Interviewer: What chemical problem does this site pose?

Designer: The target is the beta-sandwich domain of the ATP synthase delta/epsilon subunit from Gleimia. The site is mostly beta strand, with valines and phenylalanines lying among charged and polar side chains. A binder has to cover the greasy parts without stranding polar groups away from water. All structures and binding effects here are computed, and none is measured.

Interviewer: The target sequence is: MKTANMLQVEVVTRKAQLWSGNATSVVVPAADGDLGILPKREPILAVLRAGTIRLDSESEGRLEFQVTGGFVSVDADFVTVVAEDGHML

The starting binder, a nanobody, is: DVQLVESGGGLVQPGGSLRLSCAASGRTRIILTMGWFRQAPGKEREFVVAIDIFGRIHDAVSLEGRFTISRDNAKNTVYLQINSLRPEDTAVYYCASSFRLYFRSTLSESDFDYWGQGTLVTVSS

Co-folded model of the target and the binder:
Amino acid sequence: MKTANMLQVEVVTRKAQLWSGNATSVVVPAADGDLGILPKREPILAVLRAGTIRLDSESEGRLEFQVTGGFVSVDADFVTVVAEDGHML
Amino acid sequence: DVQLVESGGGLVQPGGSLRLSCAASGRTRIILTMGWFRQAPGKEREFVVAIDIFGRIHDAVSLEGRFTISRDNAKNTVYLQINSLRPEDTAVYYCASSFRLYFRSTLSESDFDYWGQGTLVTVSS
């Protein structure tokens, strides 16, 4: 379903997989400022500051996660947030 | 999609050591867990050890700490150091990978999505 304008998203921490699913957009607290991620974005690896991840999920509406830092990897519409700690709001 | 290539197998004497490598390429999604299984002649494939992106180690209880895993995230490569080799360690060793994290101490074949072709380790009698 990547051609259906969706991102495949994982939000994981050392202690838990917080969420896995499809989203139309993800916003992450990158070190240089909030980074918005849409489908068909060029690959990026970015460091995250403590802050809020926001995503518009396919099936669960808008979701938010607090994280203490980490990184985000985006490649071919796969978005993986890897954080030391966090929780769903 | 994910290609896993094992190397480092061979013939070794009892009491010796080997270091296996597994390199992942072709991925379009970050691999969260990588590990090793082995299959001895006439036996089912069994879990050996795995490591995740945070450095958490999963191991088979029966292996008595002779197997040490490490991971180089920059190279997408996992290494298996096998010490004090015994004839019963003779097997084909398979690399496996998963897009998930696990919180159990031991893992199984169903936890892994992608598999290498295997590298043979023979411990001479």
């Amino acid at each position: 379903m990547k051609t259906a304008n969706m991102l495949q998203v994982e939000v994981v921490t050392r202690k838990a997989q917080l969420w896995s699913g499809n989203a139309t957009s993800v916003v992450v607290p990158a070190a240089d400022g909030d980074l918005g991620i849409l489908p068909k974005r060029e690959p990026i690896l970015a460091v995250l500051r403590a802050g809020t991840i926001r995503l518009d999920s396919e099936s669960e509406g808008r979701l938010e996660f607090q994280v203490t830092g980490g990184f985000v990897s985006v490649d071919a519409d796969f978005v993986t947030v890897v954080a030391e700690d966090g929780h769903m709001l | 999609d994910v290609q896993l290539v094992e190397s480092g197998g061979g013939l070794v004497q009892p009491g010796g050591s080997l270091r296996l490598s597994c390199a992942a390429s072709g991925r379009t999604r970050i691999i969260l867990t990588m590990g090793w299984f082995r299959q001895a002649p006439g036996k089912e494939r069994e879990f050996v050890v795995a490591i995740d992106i945070f450095g958490r180690i999963h191991d088979a209880v029966s292996l008595e700490g002779r197997f040490t895993i490490s991971r180089d995230n920059a190279k997408n490569t996992v290494y298996l150091q096998i010490n004090s080799l015994r004839p019963e360690d003779t097997a084909v060793y398979y690399c496996a990978s998963s897009f998930r994290l696990y919180f159990r101490s031991t893992l199984s074949e169903s936890d892994f999505d992608y598999w290498g072709q295997g590298t043979l380790v023979t411990v001479s009698s």

Numbering runs sequentially along each chain, with no antibody scheme. Each candidate mutates the incumbent, the best nanobody so far. What happens with R29L and I30P in CDR1?

Designer: The pair is predicted to bind worse. In the starting binder, Arg29 forms a salt bridge with target Glu10 and rests against target Phe78, while Ile30 covers target Phe71 and Thr80. Leucine has no charge and proline constrains the backbone, so either could be responsible. The model cannot place this candidate reliably.

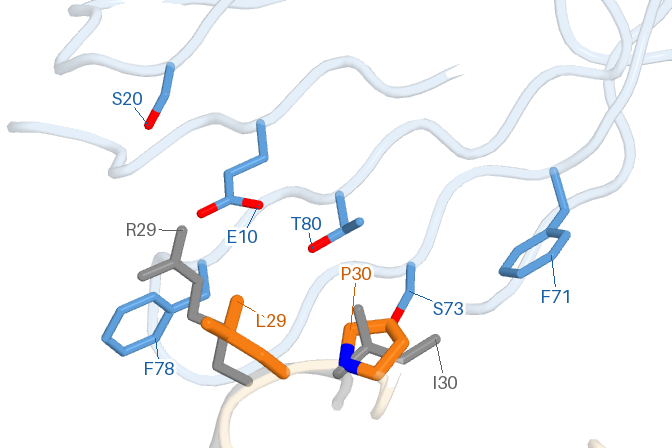
R29L and I30P near target Glu10, Phe71, Phe78 and Thr80, with old side chains gray, new ones orange and target residues blue. In every panel, a dashed line is a polar contact in that particular model; the text follows the consensus of the predictions, so the two can differ.

Interviewer: And F54I, in CDR2?

Designer: Predicted affinity decreases sharply. Binder Phe54 lies against target Thr13, Arg14, Val82 and Ala83, and its backbone hydrogen-bonds to Arg14. With isoleucine, no trustworthy pose emerges. Both are hydrophobic, so the ring's size and flat shape probably matter.

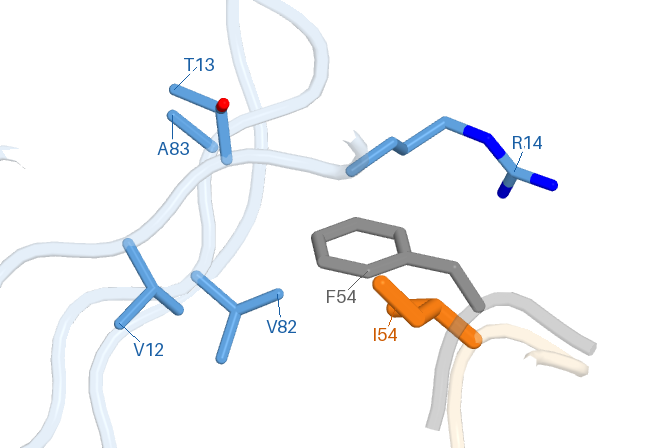
F54I with target Thr13, Arg14, Val82 and Ala83.

Interviewer: What does T28G do in CDR1?

Designer: It is predicted to bind better, and becomes the incumbent. Binder Thr28 touches target Ala76 and Phe78. Glycine trades those contacts for a backbone hydrogen bond to target Asp75, and binder Arg27 gains a salt bridge to the same aspartate. A more flexible backbone may let the loop turn toward that carboxylate.

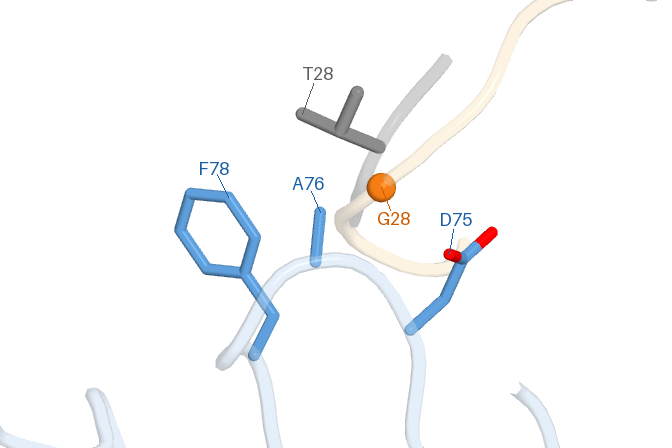
T28G with target Asp75, Ala76 and Phe78.

Interviewer: How about L32M, in the same loop?

Designer: That is less likely to bind, by the model. Leucine and methionine both contact target Val12, so the contacts don't explain the difference.

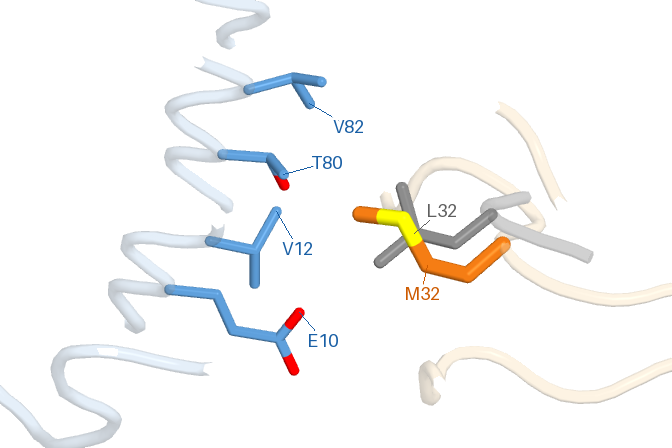
L32M with target Glu10, Val12, Thr80 and Val82.

Interviewer: What about R100Y and F103Y together, in CDR3?

Designer: Predicted affinity increases, and both mutations are carried forward. Binder Arg100 only grazes target Gln17, whereas Tyr100 settles against target Glu10. Binder Tyr103 keeps the phenylalanine's contacts with target Lys15 and Ala16, extends to Gln17, and hydrogen-bonds to the backbone of Thr13, Ala16 and Gln17. A hydroxyl suits such exposed backbone, though the credit belongs to the pair. The gain comes despite binder Arg27 losing its salt bridge and binder Leu32 leaving target Val12.

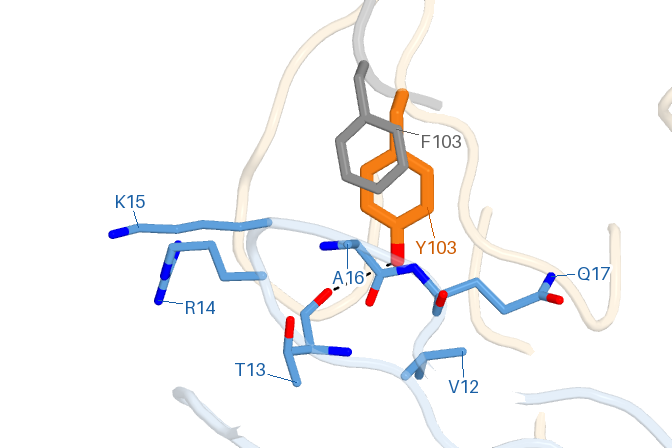
F103Y with target Thr13, Lys15, Ala16 and Gln17.

Interviewer: And R56Y, in CDR2?

Designer: It is predicted to be deleterious. Binder Arg56 hydrogen-bonds to the backbone of target Arg14, while tyrosine finds no lasting partner. Arginine's long, flexible chain probably delivers a donor where a rigid ring cannot.

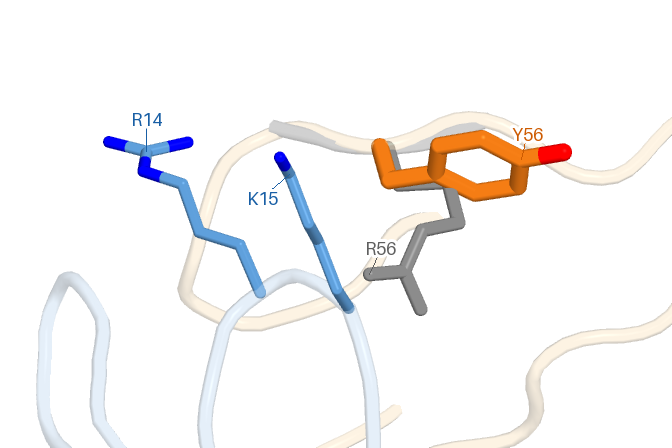
R56Y with target Arg14 and Lys15.

Interviewer: How does R27M in CDR1 fare with Y103L in CDR3?

Designer: This candidate is predicted to bind much more weakly. Binder Arg27 only brushes target Pro43 and Asp75 in this incumbent, and methionine makes no consistent contact. Leu103 loses the tyrosine's hydrogen bonds and merely skims target Arg14 and Lys15. Binder Gly28 and Tyr100 lose their contacts too, and binder Arg56 sits close to the like charge of target Arg14. Losing the tyrosine is a plausible cause, but Met27 may contribute.

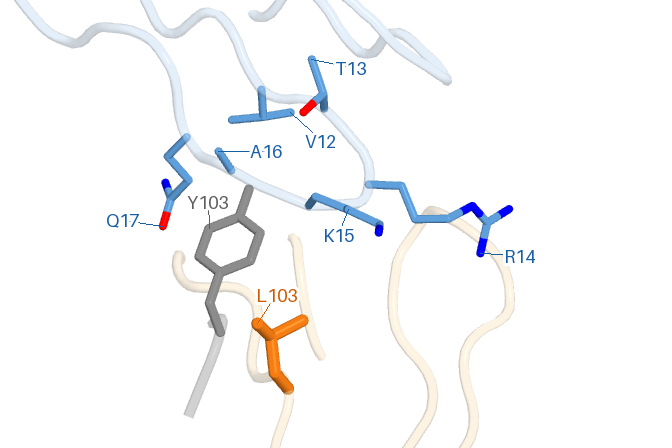
Y103L with target Thr13, Arg14, Lys15, Ala16 and Gln17.

Interviewer: What about Y103R alone?

Designer: Predicted affinity decreases steeply. Arginine makes a hydrogen bond to the backbone of target Lys15, but gives up the tyrosine's bonds and packing. Binder Tyr100 and Leu101 also come away from target Glu10 and Val12, and a restored salt bridge from binder Arg27 to target Asp75 doesn't compensate. Hydrogen-bonding ability alone seems insufficient here, and a positive charge may sit poorly beside target Arg14 and Lys15.

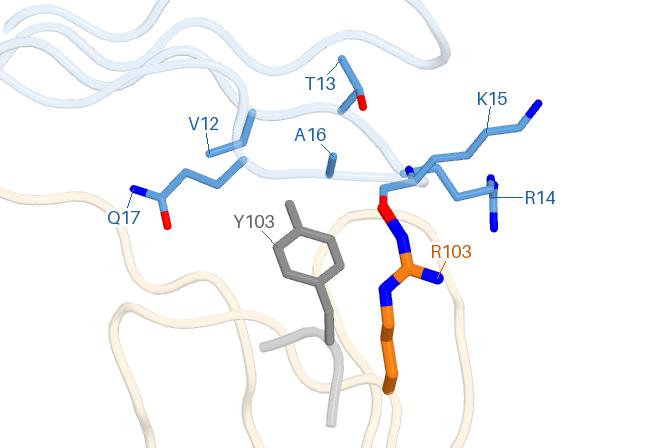
Y103R with target Thr13, Arg14, Lys15, Ala16 and Gln17.

Interviewer: What comes of I30S with F54K?

Designer: By the model, it is far less likely to bind, and its placement is uncertain. In the incumbent, binder Ile30 spans target Phe71, Ser73 and Thr80, which serine is probably too small to do. Lysine replaces the ring that covers target Val82 and could bring a positive charge beside target Arg14. The two effects can't be separated.

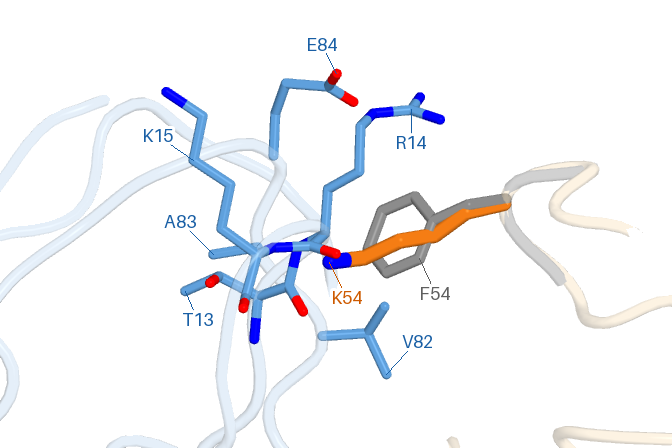
F54K laid onto the earlier design's pose, with target Arg14, Val82, Ala83 and Glu84.

Interviewer: And L101V, in CDR3?

Designer: It is predicted to bind more tightly, making it the new incumbent. Binder Leu101 sits against target Val12, which the shorter valine scarcely reaches. But binder Phe54 now contacts Val12, and binder Arg27 recovers its salt bridge with target Asp75. Trimming one side chain may give the other loops room to settle.

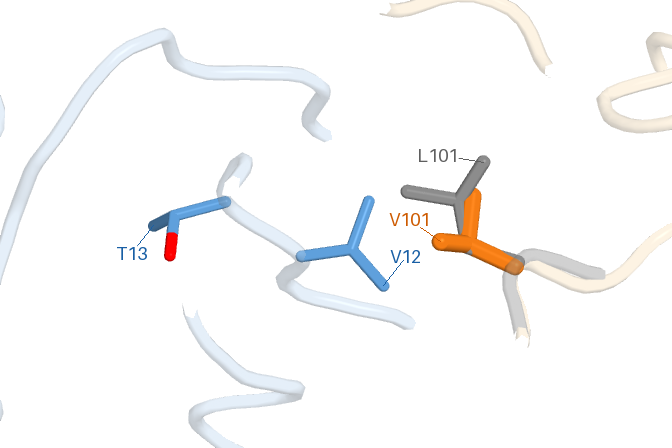
L101V with target Val12 and Thr13.

Interviewer: How do I30Q and F54Y do together?

Designer: They are predicted to be strongly deleterious, and the model finds no dependable pose. Glutamine puts a polar amide where binder Ile30 meets target Phe71. Tyrosine keeps the ring at binder position 54, but its hydroxyl might lack room or a partner around target Val12 and Val82. Since they come together, this doesn't show that tyrosine alone is unsuitable.

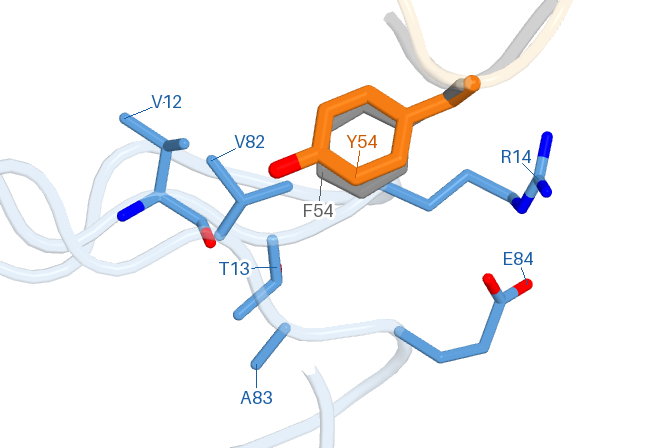
F54Y laid onto the earlier design's pose, with target Val12, Arg14, Val82 and Ala83.

Interviewer: What about Y100P and V101I, side by side in CDR3?

Designer: That candidate is predicted to bind far worse. Proline loses the tyrosine's contact with target Glu10, and binder Ile101 grazes target Arg14 instead of Val12. The whole pose shifts: binder Leu32 leaves target Thr80, its partner in this incumbent, while binder Phe54 leaves target Val12 and binder Tyr103 leaves target Gln17. Proline's constraint or isoleucine's added bulk could be reshaping the loop.

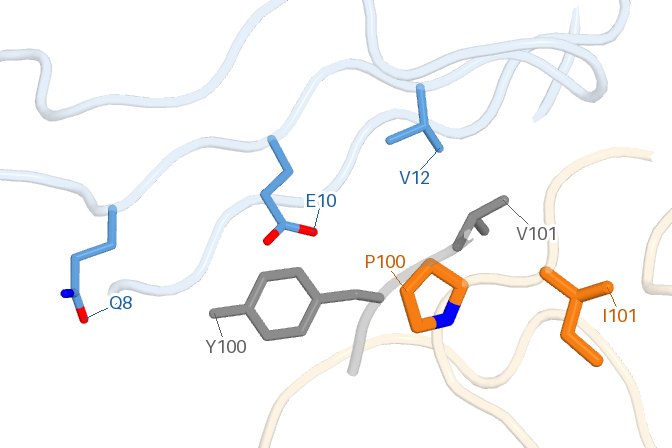
Y100P and V101I with target Gln8, Glu10 and Val12.

Interviewer: And L32N with F54D?

Designer: There is a large decrease in predicted affinity, with no reliable structure to inspect. Binder Leu32 against target Thr80 and binder Phe54 against the target's valines both give way to short polar residues. Aspartate might seem a match for target Arg14, but burying a carboxylate on a hydrophobic patch is generally costly.

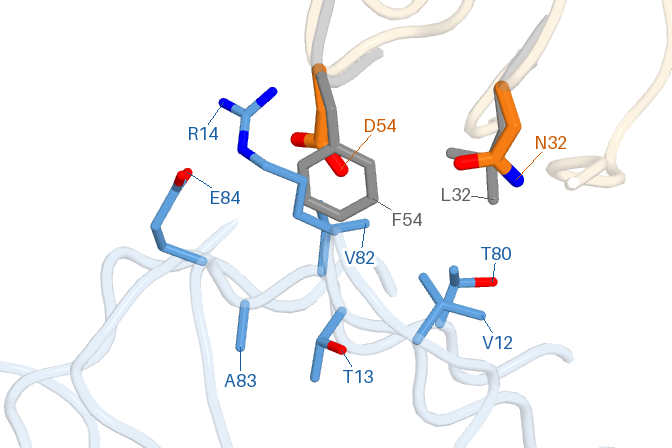
L32N and F54D laid onto the earlier design's pose, with target Val12, Arg14, Thr80 and Val82.

Interviewer: What if Y100R and Y103F restore those two starting residues?

Designer: The reversal is predicted to bind more weakly. Binder Arg100 drops the contact with target Glu10 and only brushes Gln17. Binder Phe103 still lies against target Lys15 and Ala16, but has no hydroxyl to bond with the backbone. This supports the tyrosine pair again, now alongside Val101, without showing which matters more.

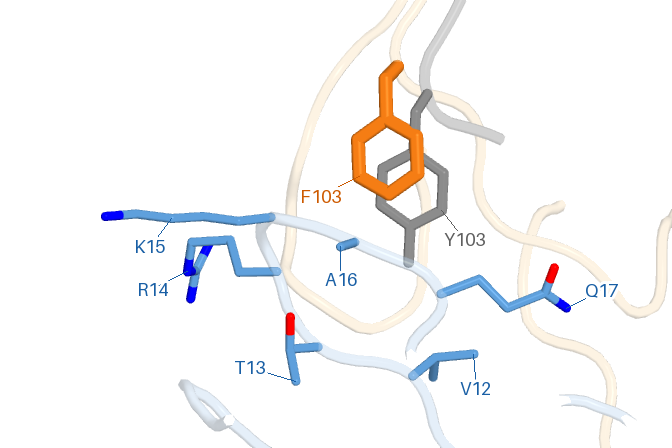
Y103F with target Thr13, Lys15, Ala16 and Gln17.

Interviewer: How does I30E fare with Y103T?

Designer: Far worse binding is predicted. Binder Glu30 gains a hydrogen bond to target Ser73 and keeps Thr80, but no longer covers Phe71. Binder Thr103 has a hydroxyl, yet is apparently too short to bond as tyrosine does, and just skims target Arg14. Binder Tyr100 also leaves target Glu10, and binder Arg56 faces the like charge of Arg14. The new hydrogen bond doesn't offset these combined changes.

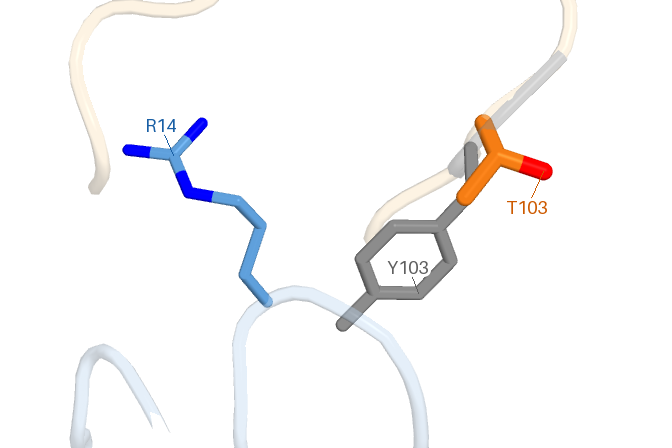
Y103T with target Arg14, the old binder laid onto the new pose.

Interviewer: And F54L alone?

Designer: It is much less likely to bind, according to the model. Leucine keeps the backbone hydrogen bond to target Arg14 and still touches Arg14 and Val82, but loses target Val12, Thr13 and Ala83. As with isoleucine, a smaller aliphatic group seems unable to stand in for the broad ring.

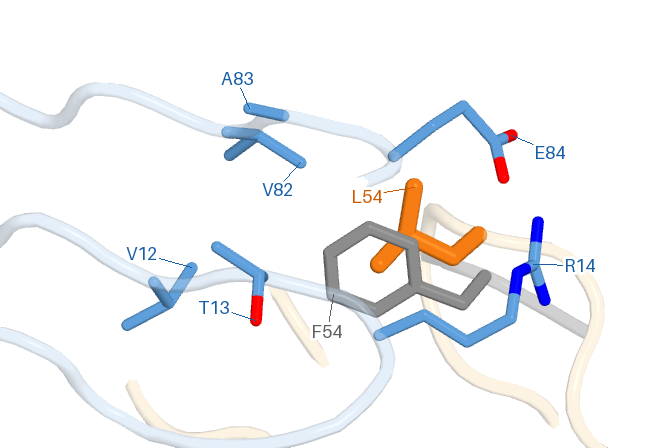
F54L with target Val12, Thr13, Arg14, Val82 and Ala83.

Interviewer: What about F54L combined with Y100V?

Designer: This is also predicted to bind much more weakly than the incumbent. Binder Leu54 shows the same reduced footprint, and Val100 loses target Glu10 without finding another partner. Because F54L causes a large predicted loss by itself, valine's share is unclear.

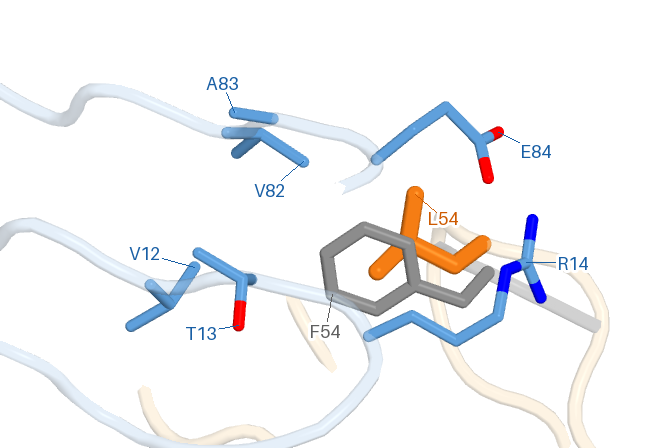
F54L, from the candidate that also carries Y100V, with target Val12, Arg14, Val82 and Ala83.

Interviewer: Which design comes out best overall?

Designer: The one carrying T28G, R100Y, L101V and F103Y. It is predicted to bind far better than the starting nanobody, and the model is confident of its interface. Its sequence is: DVQLVESGGGLVQPGGSLRLSCAASGRGRIILTMGWFRQAPGKEREFVVAIDIFGRIHDAVSLEGRFTISRDNAKNTVYLQINSLRPEDTAVYYCASSFYVYYRSTLSESDFDYWGQGTLVTVSS

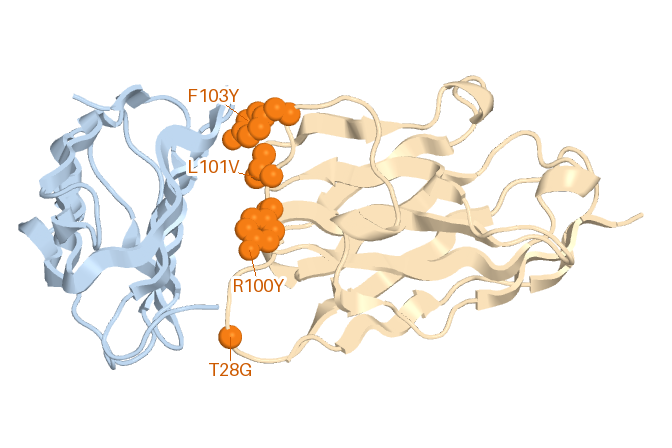
The final complex, with the target pale blue, the binder pale orange and side chains that differ from the start as orange spheres.

Interviewer: So what does this target want from a binder?

Designer: The predictions favor two aromatic anchors. One is phenylalanine at binder position 54, spread over target Val12, Thr13, Arg14, Val82 and Ala83. The other is tyrosine at binder position 103, hydrogen-bonding to the target backbone at Thr13, Ala16 and Gln17. That tyrosine is favored together with binder Tyr100, against target Glu10, and a compact valine at 101 is preferred over leucine.

In CDR1, they favor glycine at 28, whose backbone joins binder Arg27 in engaging target Asp75, and leucine over methionine at 32. Binder Arg29, paired with target Glu10, and hydrophobic Ile30, over target Phe71, look worth keeping, though neither is mutated alone. In CDR2, binder Ile53 covers target Phe71 and Val82 but goes untested, and arginine at 56 is preferred over tyrosine for reaching the backbone of target Arg14.

The predictions argue against smaller aliphatic residues at 54 and arginine at 103. More tentatively, since the evidence comes from paired mutations, they disfavor charge at 54, polar residues at 30, short side chains at 103, and proline at 30 or 100.